# Editing a nanobody against a DUF523 domain-containing protein

The target was a bacterial DUF523 domain-containing protein.

Target sequence: MARRSRRLILLAHCILNQNAVVQPLARAPAVLQGVVSACVEAGVGLLQLPCPEMVARGPERAQDDRRGYDNDAYRALCRNLLAPLVAQVRAYRDAGYEVVGLVGIGNSPSCGLDTTNEGGARPGRGVFMEELLALLPELEGRYLEVPRRYGQDPAVTAAFDVRLQSFCAKGDLP

Starting nanobody, numbered sequentially along the chain: QVQLVESGGGLVQVGGSLRLSCVVSGSISTLGELGWYRQAPGKRREMVADIFAVGITVYAGSVKGRFTISRDNAKKTSYLQMNNVKPEDTGVYYCRLIGRGDYWGQGTQVTVSS

This is the structural model for those sequences.
């Protein structure tokens, strides 16, 4: 067996660092262990995304929603933070590595993929993920998002971990 | 209570330079995002420059290369260095702080004369 799997997954920052989450919304002291374990067991390397909200407003920031983040300055920041990561992803793909997909954060104003927060939870995409998918459109349809009650509801947590294991094994979800 | 007070505005000749300051006071331990905005008569307030908590900067296209935003966290101060000013830069300049709250200064007038 080759030492390197040649397989990668992109993870929202806070999956690997809960200290970046607005404090009332943190779900663990450090990392989302189940998400990390599922990826590691599938032999998939982890590429951590930057946290655009922490970069913009600091770790002690107040909670805000998509209305507070959807502006030209923040979008320019998002693109700036993404540029070196996007270059890395493209280098891996050009070398024949598999980028399995992307894991976002449900209901996040920045990191949601199918759900976001704008005057409350709603269908939609976070600002940062809009910018990411504009730069890497091949990831469209190749993602999951951590559900709102992950880490709080055992059934939700277990179901997501199973789905993530399948996602990492296949590299495609319909 | 948090207050933002701008200073350094005034009259400046076309092609000249001016430095604006914004001092943040009150019960706030750390600064978040700091910005400078401007409003010309009859126009909407527009972003001029923004400096994020970690020091990354963003500029409006109309001022890029001419204006520089900076911050001094120890003094709780934001600066806007305005070089090679144009008549279009005339307006009231407001500083903004976004962090634990969203705060605006009262504004300082900048007038560019030929």
């Amino acid at each position: 067996m080759a030492r390197r799997s040649r397989r990668l997954i992109l993870l929202a920052h806070c999956i690997l660092n809960q200290n970046a989450v607005v404090q009332p919304l943190a779900r663990a002291p450090a990392v989302l262990q189940g998400v990390v374990s599922a990826c590691v067991e599938a032999g998939v390397g982890l590429l951590q995304l930057p946290c655009p909200e922490m970069v913009a407003r600091g770790p002690e920031r107040a909670q805000d929603d998509r209305r507070g983040y959807d502006n030209d300055a923040y979008r320019a920041l998002c693109r700036n933070l993404l540029a070196p990561l996007v270059a890395q992803v493209r280098a891996y793909r050009d070398a024949g590595y598999e980028v399995v997909g992307l894991v976002g954060i449900g209901n996040s104003p920045s990191c949601g993929l199918d759900t976001t927060n704008e005057g409350g939870a709603r269908p939609g995409r976070g600002v940062f993920m809009e910018e990411l998918l504009a730069l890497l459109p091949e990831l469209e349809g190749r993602y999951l998002e951590v559900p709102r009650r992950y880490g709080q509801d055992p059934a939700v947590t277990a179901a997501f971990d199973v789905r993530l294991q399948s996602f990492c094994a296949k590299g495609d979800l319909p | 209570q948090v207050q933002l007070v701008e200073s350094g505005g005034g009259l400046v000749q076309v092609g000249g330079s001016l430095r604006l300051s914004c001092v943040v006071s009150g019960s706030i331990s750390t600064l978040g995002e700091l910005g400078w905005y401007r409003q010309a008569p009859g126009k909407r307030r527009e972003m001029v420059a923004d400096i994020f908590a970690v020091g990354i900067t963003v500029y409006a296209g109309s001022v890029k290369g001419r204006f520089t935003i900076s911050r001094d966290n120890a003094k709780k101060t934001s600066y806007l260095q305005m070089n090679n000013v144009k008549p279009e830069d005339t307006g009231v300049y407001y500083c903004r702080l976004i962090g634990r709250g969203d705060y605006w200064g009262q504004g300082t007038q900048v007038t560019v004369s030929s």

All structures and effects on binding were computed, not measured.

## G32N

In the G32N variant, the nanobody's predicted hold on the target was weaker. The CDR1 glycine had only grazed target A56 and R57, whereas asparagine lay against R57 and hydrogen-bonded to its backbone. However, CDR3 lost the backbone hydrogen bond from G99 to target A62 and the salt bridge from R100 to target E60, which may have outweighed the local gain. The starting design remained the baseline.

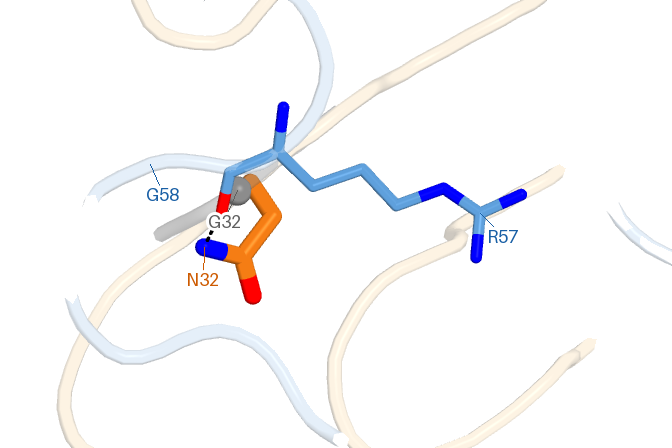
G32N near target R57 and G58, with the old side chain in gray, the new one in orange and target residues in blue. Each close-up shows one of several predicted models, with close polar atoms joined by dashes; the text follows the consensus of the predictions, so the two can differ.

## R96K

The R96K variant was predicted to bind the target worse. Neither arginine nor lysine made steady contact from this CDR3 position, yet the salt bridge between binder R100 and target E60 disappeared. Any effect was presumably indirect, perhaps through the shape of the loop.

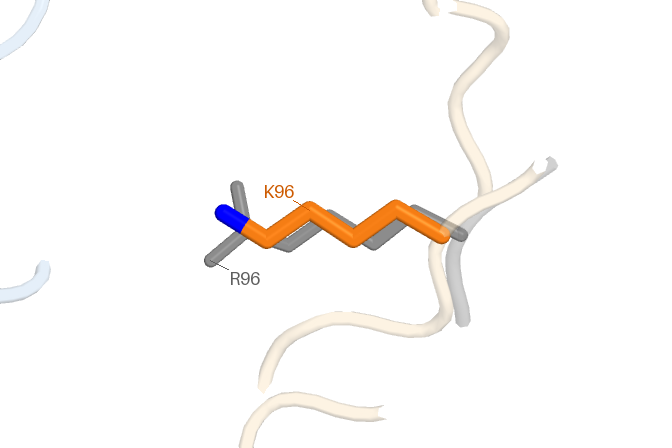
R96K, with no target residue close enough to be drawn.

## V54T

Predicted binding after V54T was better than that of the baseline. In CDR2, valine had rested on target V55 and shared a backbone hydrogen bond with it. Threonine has nearly the same shape but carries a hydroxyl, which bonded to the backbone of target V55 and A56. The residue also packed along target V55, A56 and R57, and its main chain now paired with A56.

The pose shifted, bringing binder M47, D50 and F52 against target D72, A73 and Y74, respectively. Binder E33 gave up its salt bridge to target R57, and binder A53 lost its contacts with V55 and R57. Satisfying the target's exposed backbone probably paid for these losses. V54T was carried into the new baseline.

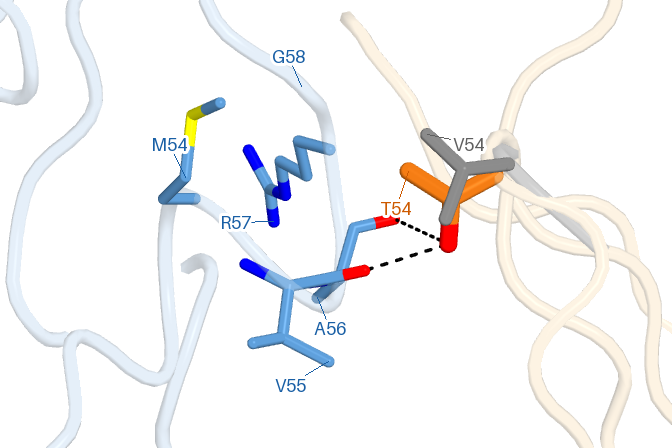
V54T beside target residues M54 to G58, with the old binder laid onto the new pose.

## A53V

With A53V, the modelled grip on the target was far weaker. This CDR2 position kept its backbone hydrogen bond to target A56, and valine added packing against A56 and R57. But neighboring T54 lost its hydroxyl bond and packing with A56, and binder F52 left target Y74. The extra bulk seemed to come at the neighbors' expense.

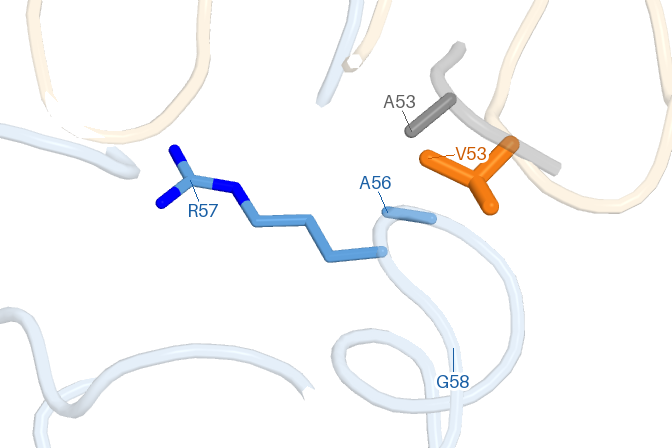
A53V near target A56, R57 and G58.

## T54D

The T54D variant was expected to bind far worse. It could not be placed on the target with confidence, so its contacts could not be read. A carboxylate cannot donate hydrogen bonds as threonine's hydroxyl does, and would probably be unwelcome beside the backbone carbonyls of target V55 and A56.

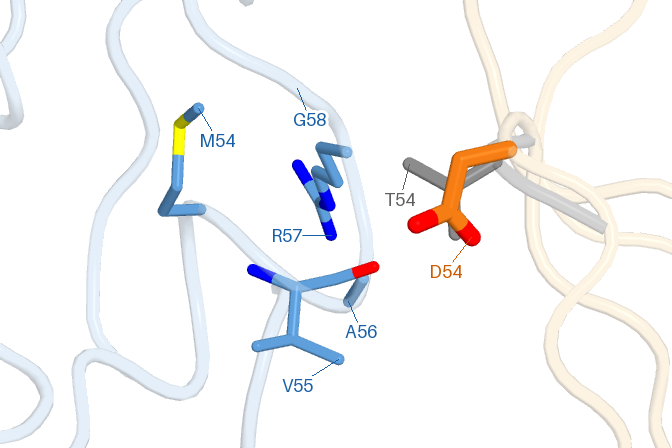
T54D beside target residues M54 to G58, with the variant laid onto the earlier design's pose.

## F52T

Computed binding after F52T fell far below the baseline's. The CDR2 phenylalanine had bridged two helical stretches of the target, touching A56 on one and A73, Y74 and L77 on the other. Threonine reached only A56 and L77, though it added a hydrogen bond to the target V55 backbone. The pose moved, restoring the salt bridge from binder E33 to target R57 but loosening T54 from A56. A small polar residue apparently could not replace the ring's broad nonpolar surface.

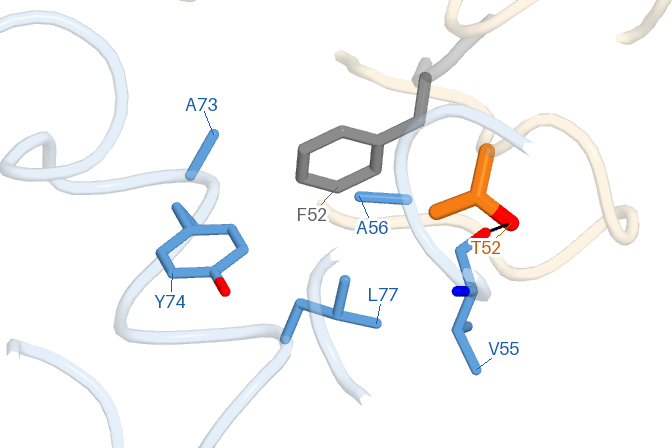
F52T among target V55, A56, A73, Y74 and L77.

## I56P

In the I56P variant, the predicted hold was weaker. Isoleucine at this CDR2 position had touched target V55, and proline touched L77 as well. The pose changed, however: binder M47 and F52 left target D72 and Y74, and the T54 hydroxyl lost its bond to A56. Proline's rigid backbone may have bent the loop away from its earlier fit.

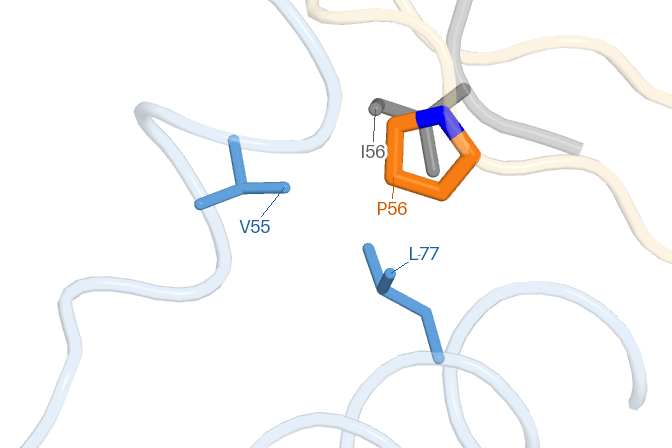
I56P near target V55 and L77.

## R100F

The R100F variant was predicted to bind worse. In the baseline pose, this CDR3 arginine only brushed target A62, and phenylalanine did the same. Binder M47, in the framework, lost touch with target D72, but the contacts offered no clear explanation for the result.

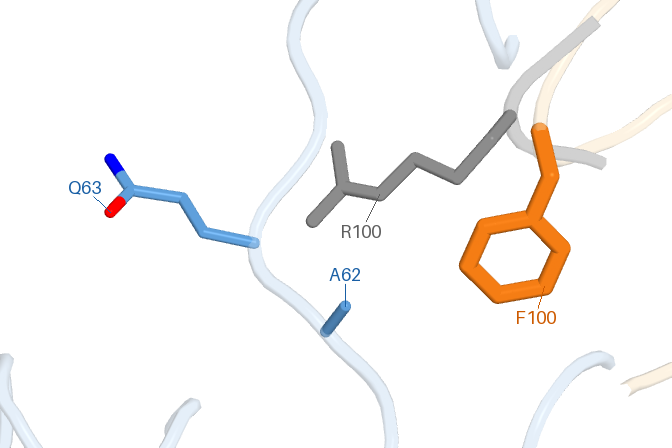
R100F near target A62 and Q63.

## T54S

Modelled binding after T54S was far worse than the baseline's. Serine retains the hydroxyl but lacks threonine's methyl group. It kept only packing and a main-chain hydrogen bond with target V55, losing the side-chain bonds and the contacts with A56 and R57. As the pose shifted, binder M47, F52 and V58 came away from target D72, Y74 and L77, respectively. The methyl probably both filled space and held the hydroxyl in position.

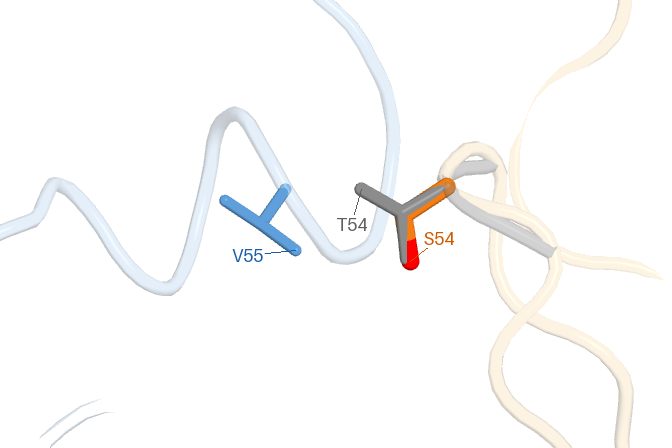
T54S beside target V55, with the old binder laid onto the new pose.

## A53M

With A53M, the computed grip was weaker. Methionine kept alanine's backbone bond to target A56, added one to V55, and reached R57 and G58. Yet the binder moved, again giving up its contacts with target D72 and Y74 and the bond from the T54 hydroxyl to A56. As with valine, more contact at position 53 came with a poorer fit around it.

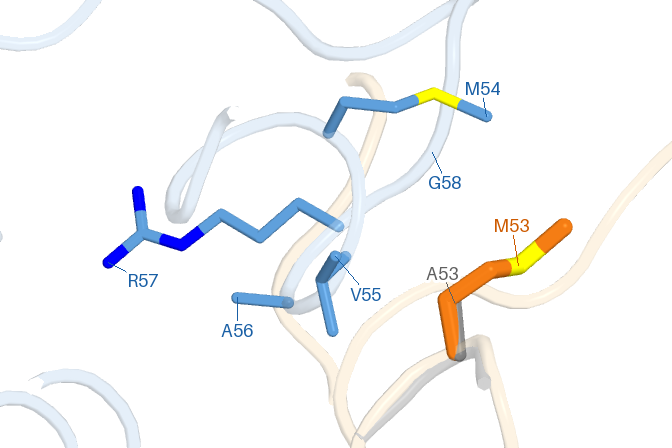
A53M beside target residues M54 to G58, with the old binder laid onto the new pose.

## A53L

The A53L variant was expected to bind far worse. Leucine preserved the backbone bond to target A56 but added no packing. The pose shifted, breaking the bond from binder T54 to the target V55 backbone, along with the D72 and Y74 contacts. There seemed to be little room beyond alanine here, with flexible methionine accommodated less badly than the branched residues.

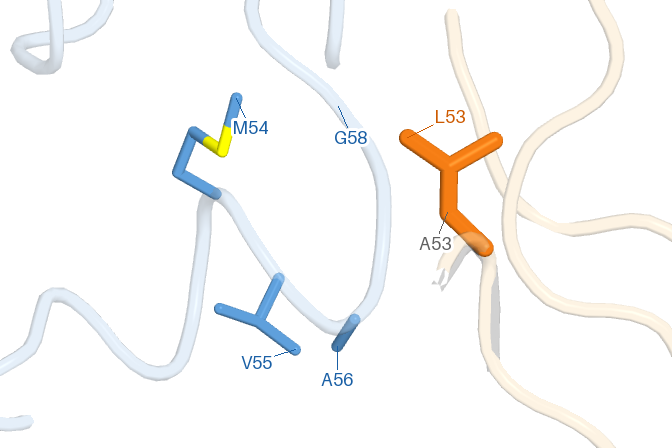
A53L near target M54, V55, A56 and G58, with the old binder laid onto the new pose.

## I56Y

Predicted binding after I56Y surpassed that of the baseline. Where isoleucine had met only target V55, tyrosine extended across V55, L77 and L81, with no contact changes elsewhere. The ring probably helped by covering more of this hydrophobic patch without disturbing the rest of CDR2. I56Y joined V54T in the baseline.

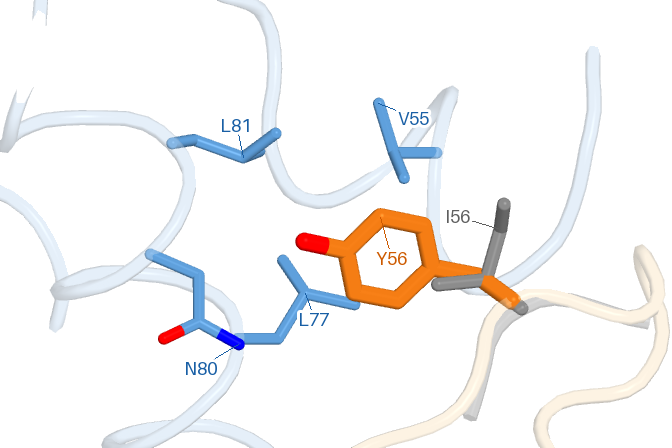
I56Y among target V55, L77, N80 and L81.

## Y56E

In the Y56E variant, the modelled hold was weaker. Glutamate retained only target L77 from tyrosine's patch, and a charge is a poor match for valine and leucine side chains. The pose shifted, and binder T54 stopped packing against target A56 and R57. Binder E33 regained its salt bridge to R57, which evidently did not compensate.

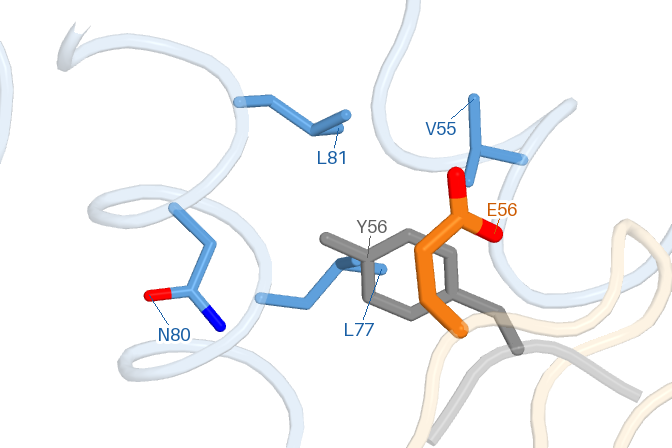
Y56E among target V55, L77, N80 and L81.

## F52Y

The F52Y variant was predicted to bind far worse. Tyrosine still lay against target A56, A73 and L77, and it hydrogen-bonded to the A73 backbone, but it lost Y74. Binder D50 left target A73, and binder V58 left A73 and A76. New polar contacts, from binder Y56 to target N80 and binder R96 to target D72, did not make up the difference. The added hydroxyl may have kept the ring and its neighbors from settling against the helix.

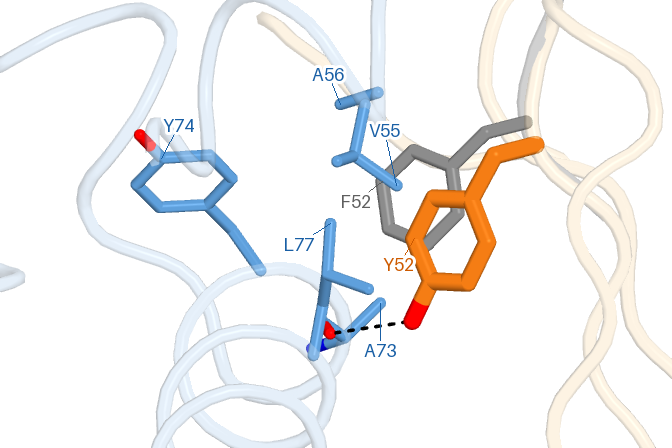
F52Y among target V55, A56, A73, Y74 and L77.

## G32N with T54 and Y56 in place

Computed binding after G32N was far better than that of the baseline. Glycine had no steady contact in this pose, and asparagine settled against target R57. Binder E33 gained a hydrogen bond to target N71, and binder T54 gained a main-chain bond to A56.

The same edit had lowered predicted binding in the starting design, where it cost the CDR3 bonds to target E60 and A62. Here no contacts were lost, so the intervening CDR2 edits had probably set a pose that could accommodate asparagine. G32N was carried forward.

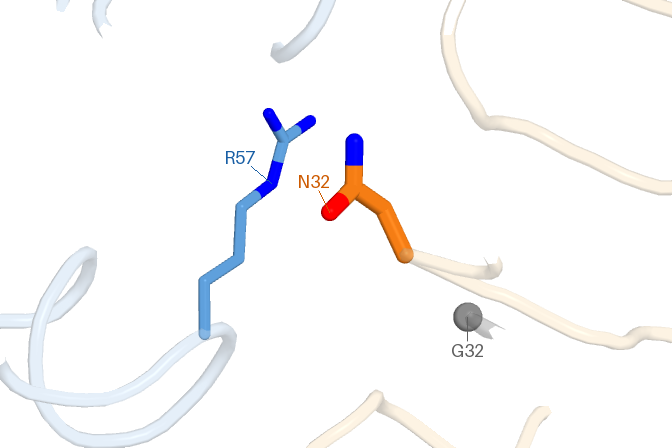
G32N beside target R57.

## T54I

With T54I, the predicted grip was far weaker. Isoleucine touched only target V55, losing threonine's hydrogen bonds and its packing with A56 and R57. It is branched like threonine, but larger and without a hydroxyl, so it probably could neither fit as closely nor satisfy the target backbone.

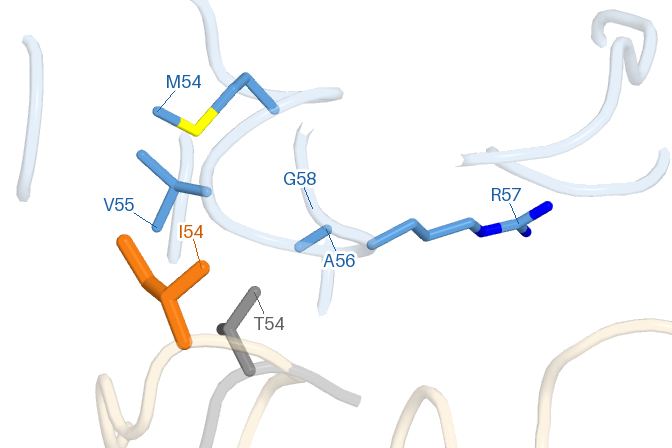
T54I beside target residues M54 to G58.

## The final design

The best design combined G32N, V54T and I56Y. It had a confidently modelled interface and was predicted to bind far better than the starting nanobody.

Final sequence: QVQLVESGGGLVQVGGSLRLSCVVSGSISTLNELGWYRQAPGKRREMVADIFATGYTVYAGSVKGRFTISRDNAKKTSYLQMNNVKPEDTGVYYCRLIGRGDYWGQGTQVTVSS

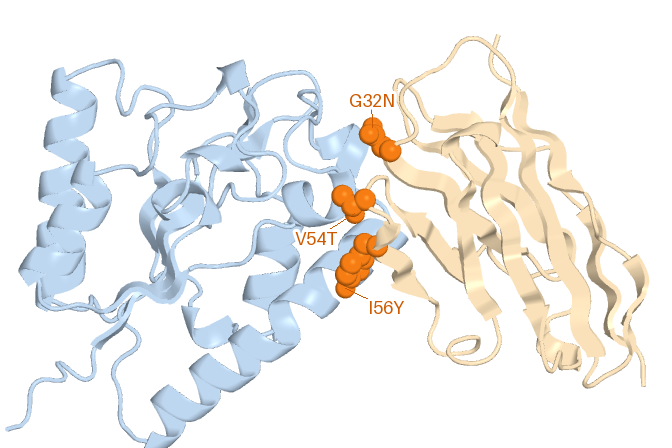
The final complex, with the target in pale blue, the binder in pale orange and the side chains that differ from the start as orange spheres.

## What this target wants from a binder

The predictions favored an interface carried by CDR2, spanning target V55 to R57 and the helix from D72 to L81. Binder position 54 did best with threonine, whose hydroxyl bonded to the target backbone while the residue packed closely around it. Valine, serine, isoleucine and aspartate all fell short. Position 53 favored a small alanine, with its main chain bonded to target A56.

Position 52 favored phenylalanine, lying across target A56, A73, Y74 and L77. Position 56 favored tyrosine, which in the final model covered target V55 and L77 and hydrogen-bonded to N80. With T54 and Y56 present, asparagine at 32 was favored against target R57. Binder M47, D50 and V58 added packing around target A73, while E33 and I98 met N71, though none of these was edited.

The predictions argued against bulk at 53, polar groups at 52, and proline or negative charge at 56. They also disfavored R96K and R100F, although those positions made little direct contact when edited. The salt bridge from binder E33 to target R57 was not worth chasing, since it repeatedly returned in designs with weaker predicted binding. An added contact was generally favored only when the surrounding CDR2 fit survived.